The starting design is a 126-residue nanobody set against a bacterial NIPSNAP family protein, or possibly one domain of it.

Target: MVTCYLKYVIDPYKLNEFEEYGKMWIRLVNKLGGTHQGYFLPHEGANNIAYALFTFPSLAAYEEYRVKMALDAECQEAYKFAEETKCILSYERSFMRPIFE

Starting nanobody: QVQLVESGGGLVQAGGSLRLSCAASGRIDDDWAIGWFRQAQGKEREFVATITLLRGKTYYTNSVKGRFTISRDDATNTVYLQMNSLKPEDTAIYYCAAYDIGFSGNGVTGRVKFYWGQGTQVTVSS

Residues are numbered sequentially along each chain, not by an antibody scheme. The binder's framework residues Phe37 and Phe47 rest on target Leu71. In CDR2, Thr52, Arg55 and Tyr59 lie along the same target helix, with Arg55 forming a salt bridge to Glu63. CDR3 runs from that helix to the target's strand residues Arg93 and Phe95, then to a second helix, where binder Arg111 pairs with Glu83. All structures and binding outcomes here are computer predictions, not measurements.

What does F114T, near the end of CDR3, do to the starting design? Predicted binding is sharply reduced. Binder Phe114 lay against target Ala70, and with threonine the model cannot place the nanobody reliably. The ring may cover that small side chain or support the loop. The starting design remains the running best.

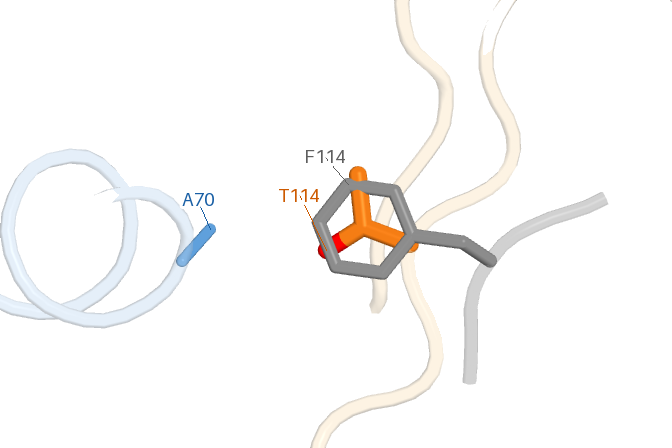
F114T beside target Ala70, with the old side chain gray, the new one orange and the target blue, as in all close-ups. Dashes in these pictures mark polar contacts in a single prediction; only those that persist from model to model count as bonds in the text.

How does T109P, in the middle of CDR3, fare? It ranks better and becomes the running best. Threonine touched target Tyr79 and Ala82, whereas proline sits among Tyr79, Ile88 and Tyr91. Binder Gly105 and Gly107 gain backbone hydrogen bonds to the backbone of target Arg93 and Tyr91, although Val108 eases off target Leu89. Proline's rigid, nonpolar ring probably suits this hydrophobic patch and holds the loop alongside the strand.

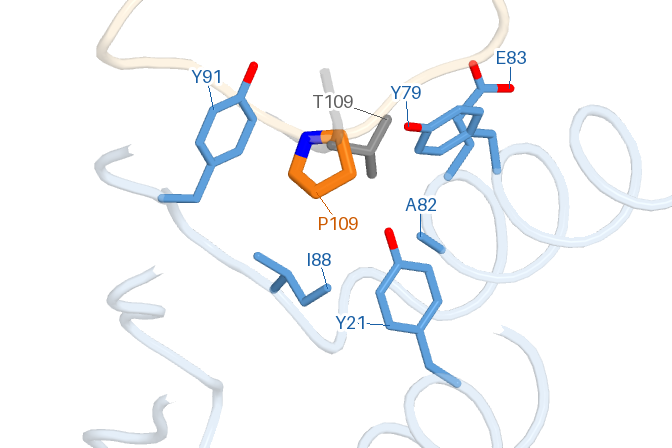
T109P among target Tyr21, Tyr79, Ala82, Glu83, Ile88 and Tyr91.

What follows from D100N with G102K? The mutant is expected to be a weaker binder and is dropped. Binder Asp100 grazed target Arg66, while asparagine finds no lasting partner. Lys102 keeps the backbone hydrogen bond to Arg66, but binder Val112 leaves target Met69. Both edits make the loop more positive near an arginine, which may be the cost.

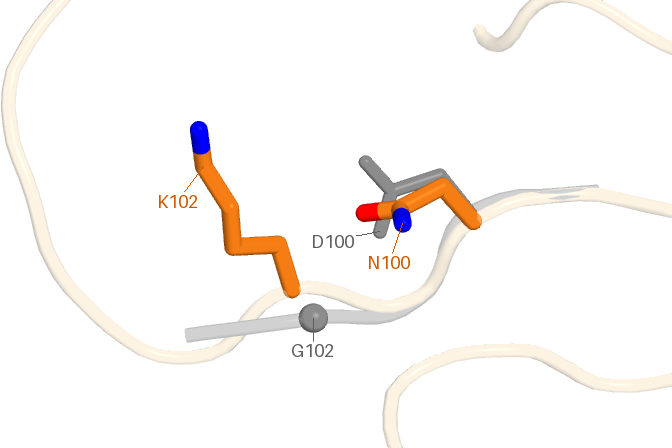
G102K and D100N, with no target residue close enough to draw.

What about Y99G, I101F, F103Y and G110Y together? The calculation strongly disfavors them and finds no dependable pose, so they are discarded. Binder Tyr99 had covered target Ala70, Ile101 had met Arg66 and Val67, and Phe103 had met Tyr62, Glu63 and Phe95, while Gly110 only skimmed the second helix. Removing one ring and enlarging the other residues may spoil the fit, but no single edit can be blamed.

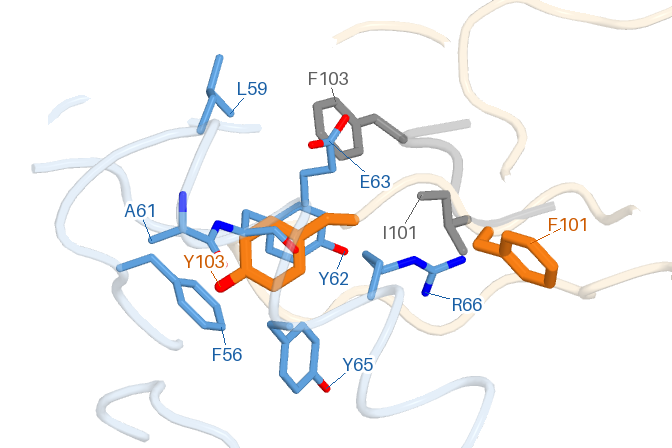
F103Y and I101F laid onto the earlier pose, near target Leu59, Tyr62, Glu63, Tyr65 and Arg66.

How do T52V, S104I, G105D and G110S compare with the running best? They rank far worse and are not kept. Valine cannot make binder Thr52's hydrogen bond to target Glu63. The pose shifts: Ile104 meets target Met69, Ser110 brushes Tyr79, and Asp105 trades the backbone pairing with Arg93 for a salt bridge to it and a hydrogen bond to Tyr62. Binder Ile101 also leaves target Arg66 and Val67. The new polar contacts apparently cannot repay these losses.

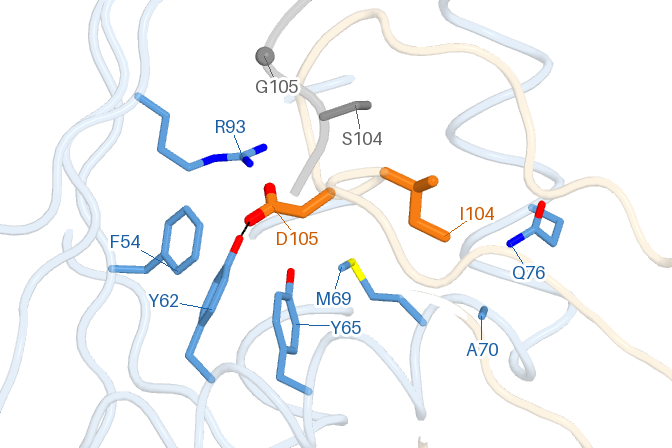
G105D and S104I near target Tyr62, Met69 and Arg93, with the old binder laid onto the new pose.

What happens with F103S? It is predicted to diminish binding greatly and is set aside. Binder Phe103 lay against target Tyr62, Glu63 and Phe95. With serine the pose changes, and residue 103 makes a backbone hydrogen bond to target Tyr91. Binder Gly105 and Gly107 lose their strand pairing, and Pro109 leaves target Tyr79. In this loop, the ring seems to help keep CDR3 in register.

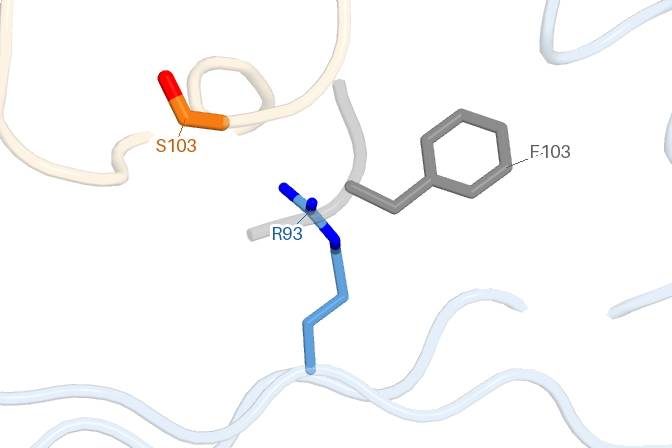
F103S near target Arg93, with the old binder laid onto the new pose.

Where do L54N, Y59S, Y99D and D100I lead? Predicted binding is greatly reduced, with no trustworthy pose, and the running best stands. Binder Leu54 and Asp100 were marginal contacts, but Tyr59 covered target Glu64 and Val67, and Tyr99 covered Ala70. Replacing both rings with small polar groups plausibly strips cover from the helix, though the edits cannot be separated.

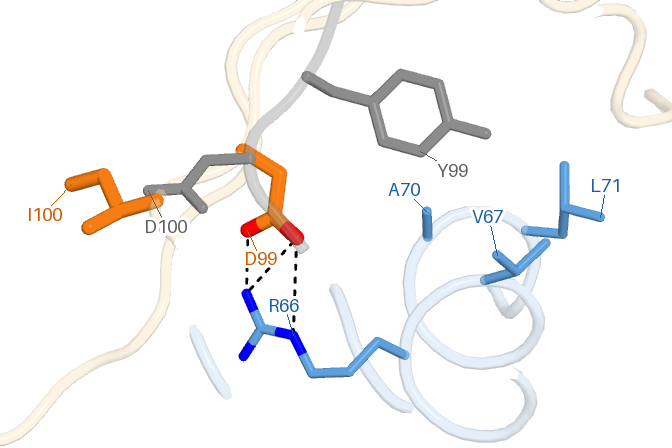
Y99D and D100I near target Arg66, Val67, Ala70 and Leu71.

What is the effect of L54R with Y99F? Predicted binding is essentially unchanged, and neither edit is adopted. Binder Arg54 only grazes target Glu63, as leucine did, and forms no salt bridge. Phe99 rests on target Ala70 just as tyrosine did, suggesting that the hydroxyl matters little there.

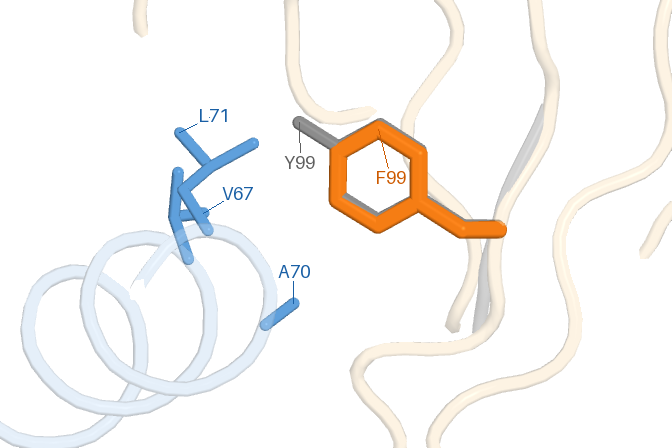
Y99F beside target Val67, Ala70 and Leu71.

How does R111Q fare? The calculation disfavors it, so arginine stays. Binder Arg111 stretched along target Gln76, Tyr79, Lys80 and Glu83, forming a salt bridge with Glu83. Glutamine still touches Tyr79 and hydrogen-bonds to Glu83, but it is shorter and neutral, and binder Gly107 loses its backbone bond to target Tyr91. Arginine's reach and charge appear to outweigh any repulsion from nearby Lys80.

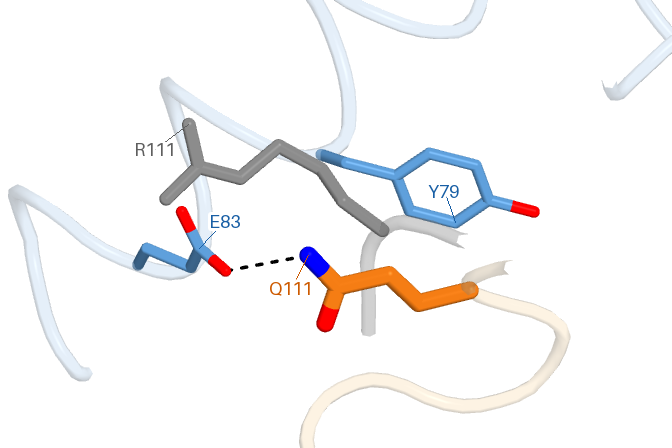
R111Q near target Tyr79 and Glu83, with the old binder laid onto the new pose.

What comes of S104G with G110Y? The mutant ranks worse and is dropped. Tyr110 gains contact with target Glu83, which glycine hardly reached, but residue 104 loses its backbone hydrogen bond to target Arg93. Binder Arg55 and Val112 also leave target Ala60 and Met69, respectively. Glycine may loosen the loop at the strand, although the tyrosine could share responsibility.

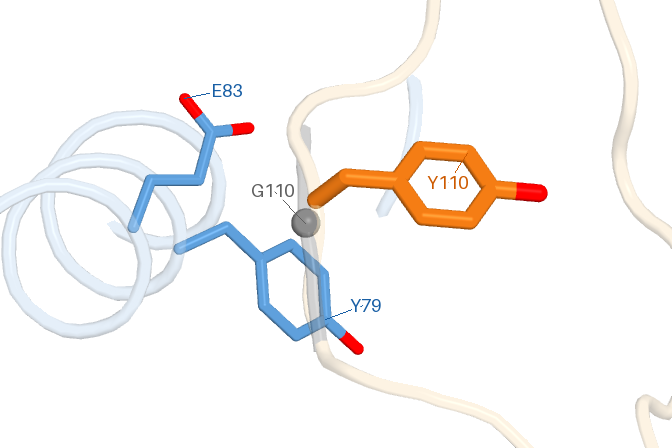
G110Y beside target Tyr79 and Glu83.

What does V108I do? It ranks about the same, and valine is retained. Either side chain only skims the target from Ile88 to Tyr91, so the extra carbon seems to find nothing to fill.

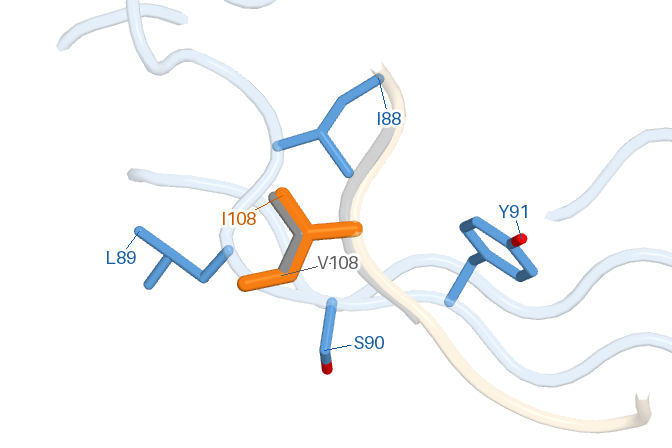
V108I alongside target Ile88, Leu89, Ser90 and Tyr91.

And G107I? This mutant is expected to be a weaker binder and is not kept. Binder Gly107 paired with the backbone of target Tyr91, whereas isoleucine merely brushes Tyr91 and Ile88. Binder Asn106 picks up a backbone bond to Tyr91, but Gly105 loses its bond to target Arg93 and Thr52 its bond to Glu63. A branched side chain probably prevents the close approach that glycine allows.

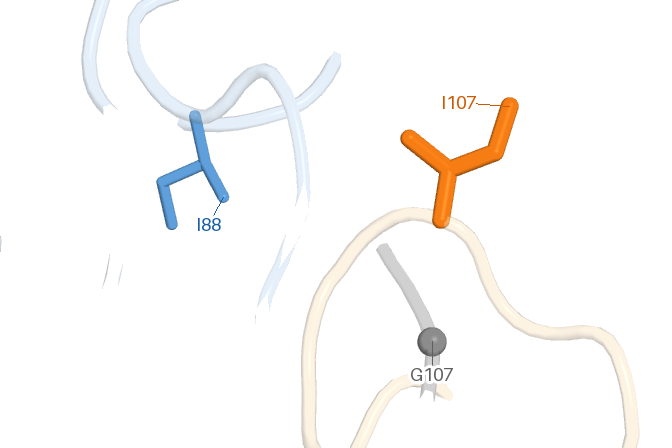
G107I near target Ile88, with the old binder laid onto the new pose.

What happens when F103S comes with G110H? Predicted binding is improved, and this becomes the running best. Ser103 now sits against target Tyr62, Arg93 and Phe95, much where the ring was. His110 lies on target Glu83, and binder Arg55 gains contact with target Leu59. Since F103S alone ranked far worse, histidine makes the difference in the serine-bearing loop, perhaps by steadying its far end. Whether G110H would help beside Phe103 is untested.

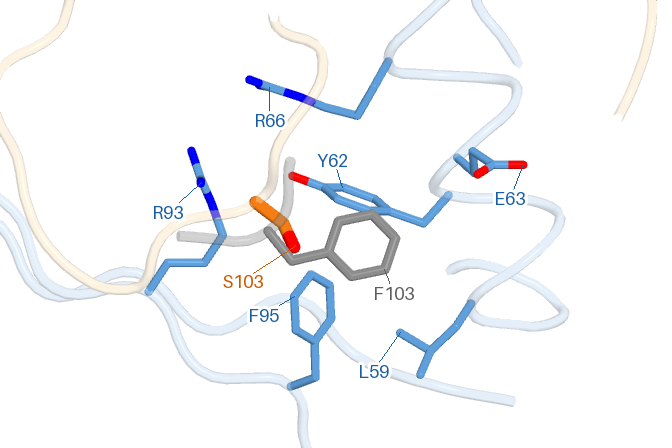
F103S among target Leu59, Tyr62, Glu63, Arg66, Arg93 and Phe95.

How does G105R affect this design? It is predicted to boost binding and is carried forward. Binder residue 105 keeps its backbone pairing with target Arg93, and no new contact explains the gain. Target Glu92 is nearby, so a longer-range attraction is possible, but no salt bridge appears.

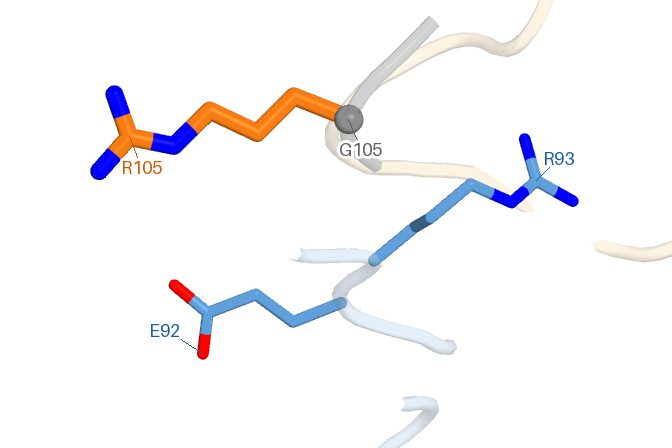
G105R near target Glu92 and Arg93.

What does P109T do at this stage? It ranks far worse, so proline stays. Binder Pro109 was nestled among target Tyr21, Tyr79, Ile88 and Tyr91, while threonine touches the area only lightly. Binder Ser104 and Arg105 lose their backbone bonds to target Arg93, and Ser103 takes one up while leaving Phe95. This again suggests that proline both fills the patch and aligns the loop.

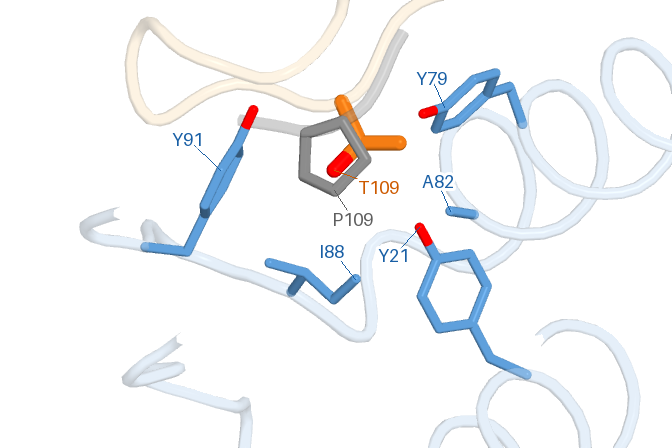
P109T among target Tyr21, Tyr79, Ala82, Ile88 and Tyr91.

How do W32Y, S104H, N106R and V112T fare together? The calculation favors them, and all four join the running best. Binder residue 32, in CDR1, has no stable target contact either way, and His104 preserves the backbone bond to target Arg93. Arg106 forms a salt bridge with target Glu92, which asparagine only brushed. Thr112 gives up target Met69 but keeps Ala70 and adds a side-chain hydrogen bond to Gln76. The new polar contacts are plausible causes, though neither is tested alone.

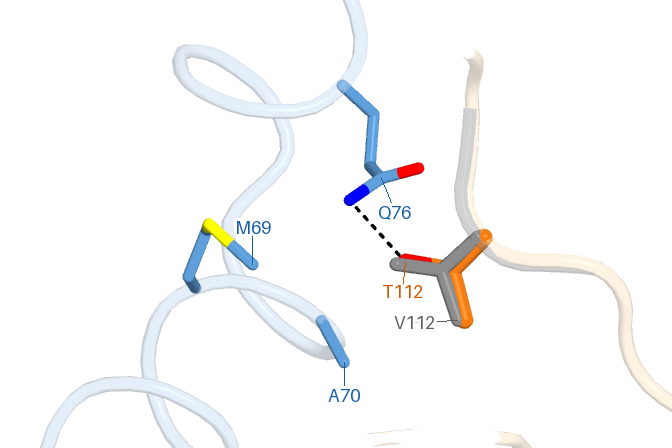
V112T beside target Met69, Ala70 and Gln76.

What results from R55I, Y59D, P109S and H110S? The mutant is expected to be a much weaker binder and is discarded. Ile55 cannot form the salt bridge to target Glu63, and Asp59 leaves Glu64 and Val67. Ser109 abandons the hydrophobic patch to hydrogen-bond with target Glu83, while Ser110 moves to Tyr79. Binder Ser103 also loses target Tyr62 and Phe95. The proline's loss fits the earlier pattern, but the damage is probably shared.

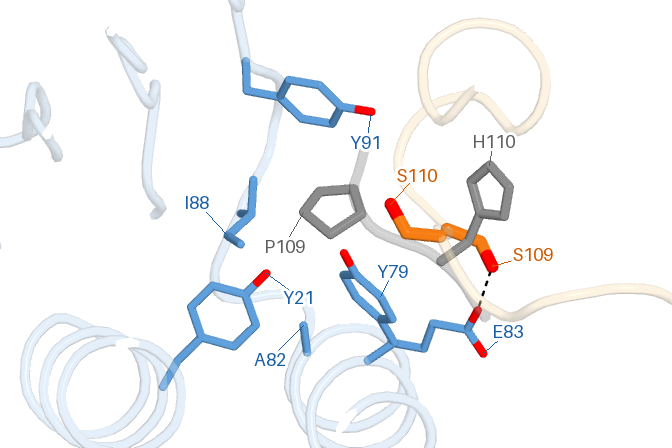
P109S and H110S near target Tyr21, Tyr79, Ala82, Glu83, Ile88 and Tyr91.

What about H104F with T112I? Predicted binding is sharply reduced, and the running best stands. Phe104 keeps the backbone bond to target Arg93. Ile112 touches target Met69, Ala70 and Gln76 and keeps its backbone bond to Gln76, but loses the side-chain one. Valine lacked that bond too and was tolerated, so the contacts do not account for so large a drop. Added hydrophobic bulk at either position may contribute.

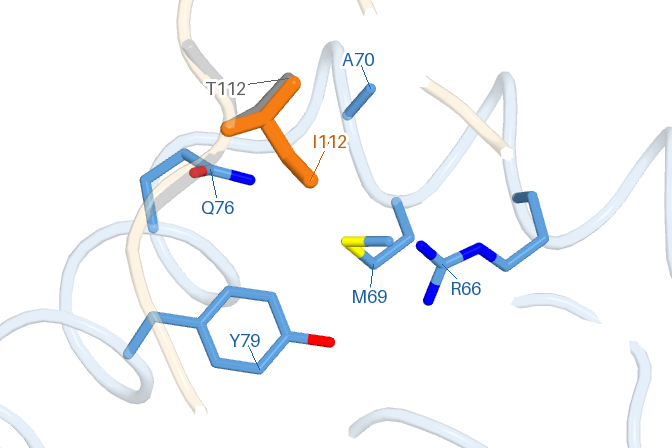
T112I among target Arg66, Met69, Ala70, Gln76 and Tyr79.

The overall best design carries W32Y, F103S, S104H, G105R, N106R, T109P, G110H and V112T. It ranks far better than the start, and its interface is predicted with confidence.

Final nanobody: QVQLVESGGGLVQAGGSLRLSCAASGRIDDDYAIGWFRQAQGKEREFVATITLLRGKTYYTNSVKGRFTISRDDATNTVYLQMNSLKPEDTAIYYCAAYDIGSHRRGVPHRTKFYWGQGTQVTVSS

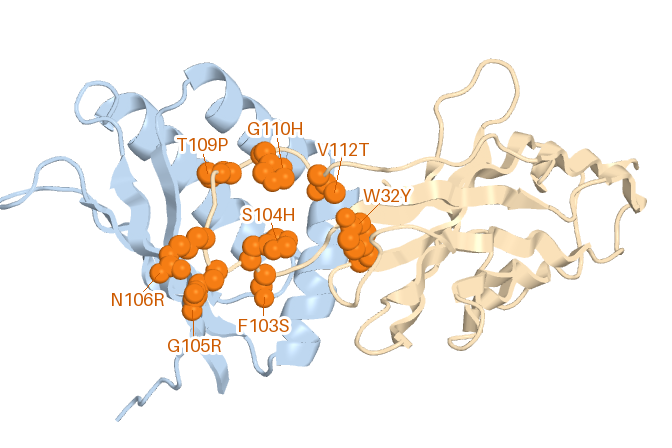
The final complex, with the target pale blue, the binder pale orange and side chains changed from the start as orange spheres.

For this target, the predictions favor a CDR3 whose backbone pairs with the strand at Tyr91 and Arg93. The best-supported binder side chains are proline at 109 in the hydrophobic patch, glycine at 107 against the strand, and arginine at 111 opposite target Glu83. Arginine is also favored at 105, as is serine at 103 when histidine occupies 110. With less certainty, the predictions favor arginine at 106 facing target Glu92 and threonine at 112 facing Gln76.

Along the first target helix, the favored designs keep binder Thr52 and Arg55 on Glu63, Tyr59 and Ile101 on Val67, an aromatic ring at 99 on Ala70, and the framework phenylalanines on Leu71. Positions 54 and 108 show some tolerance. The predictions argue against threonine at 109 or 114, a branched side chain at 107, a neutral glutamine at 111, and shrinking residue 103 on its own. New side-chain contacts are disfavored whenever they come at the expense of the backbone pairing with the strand.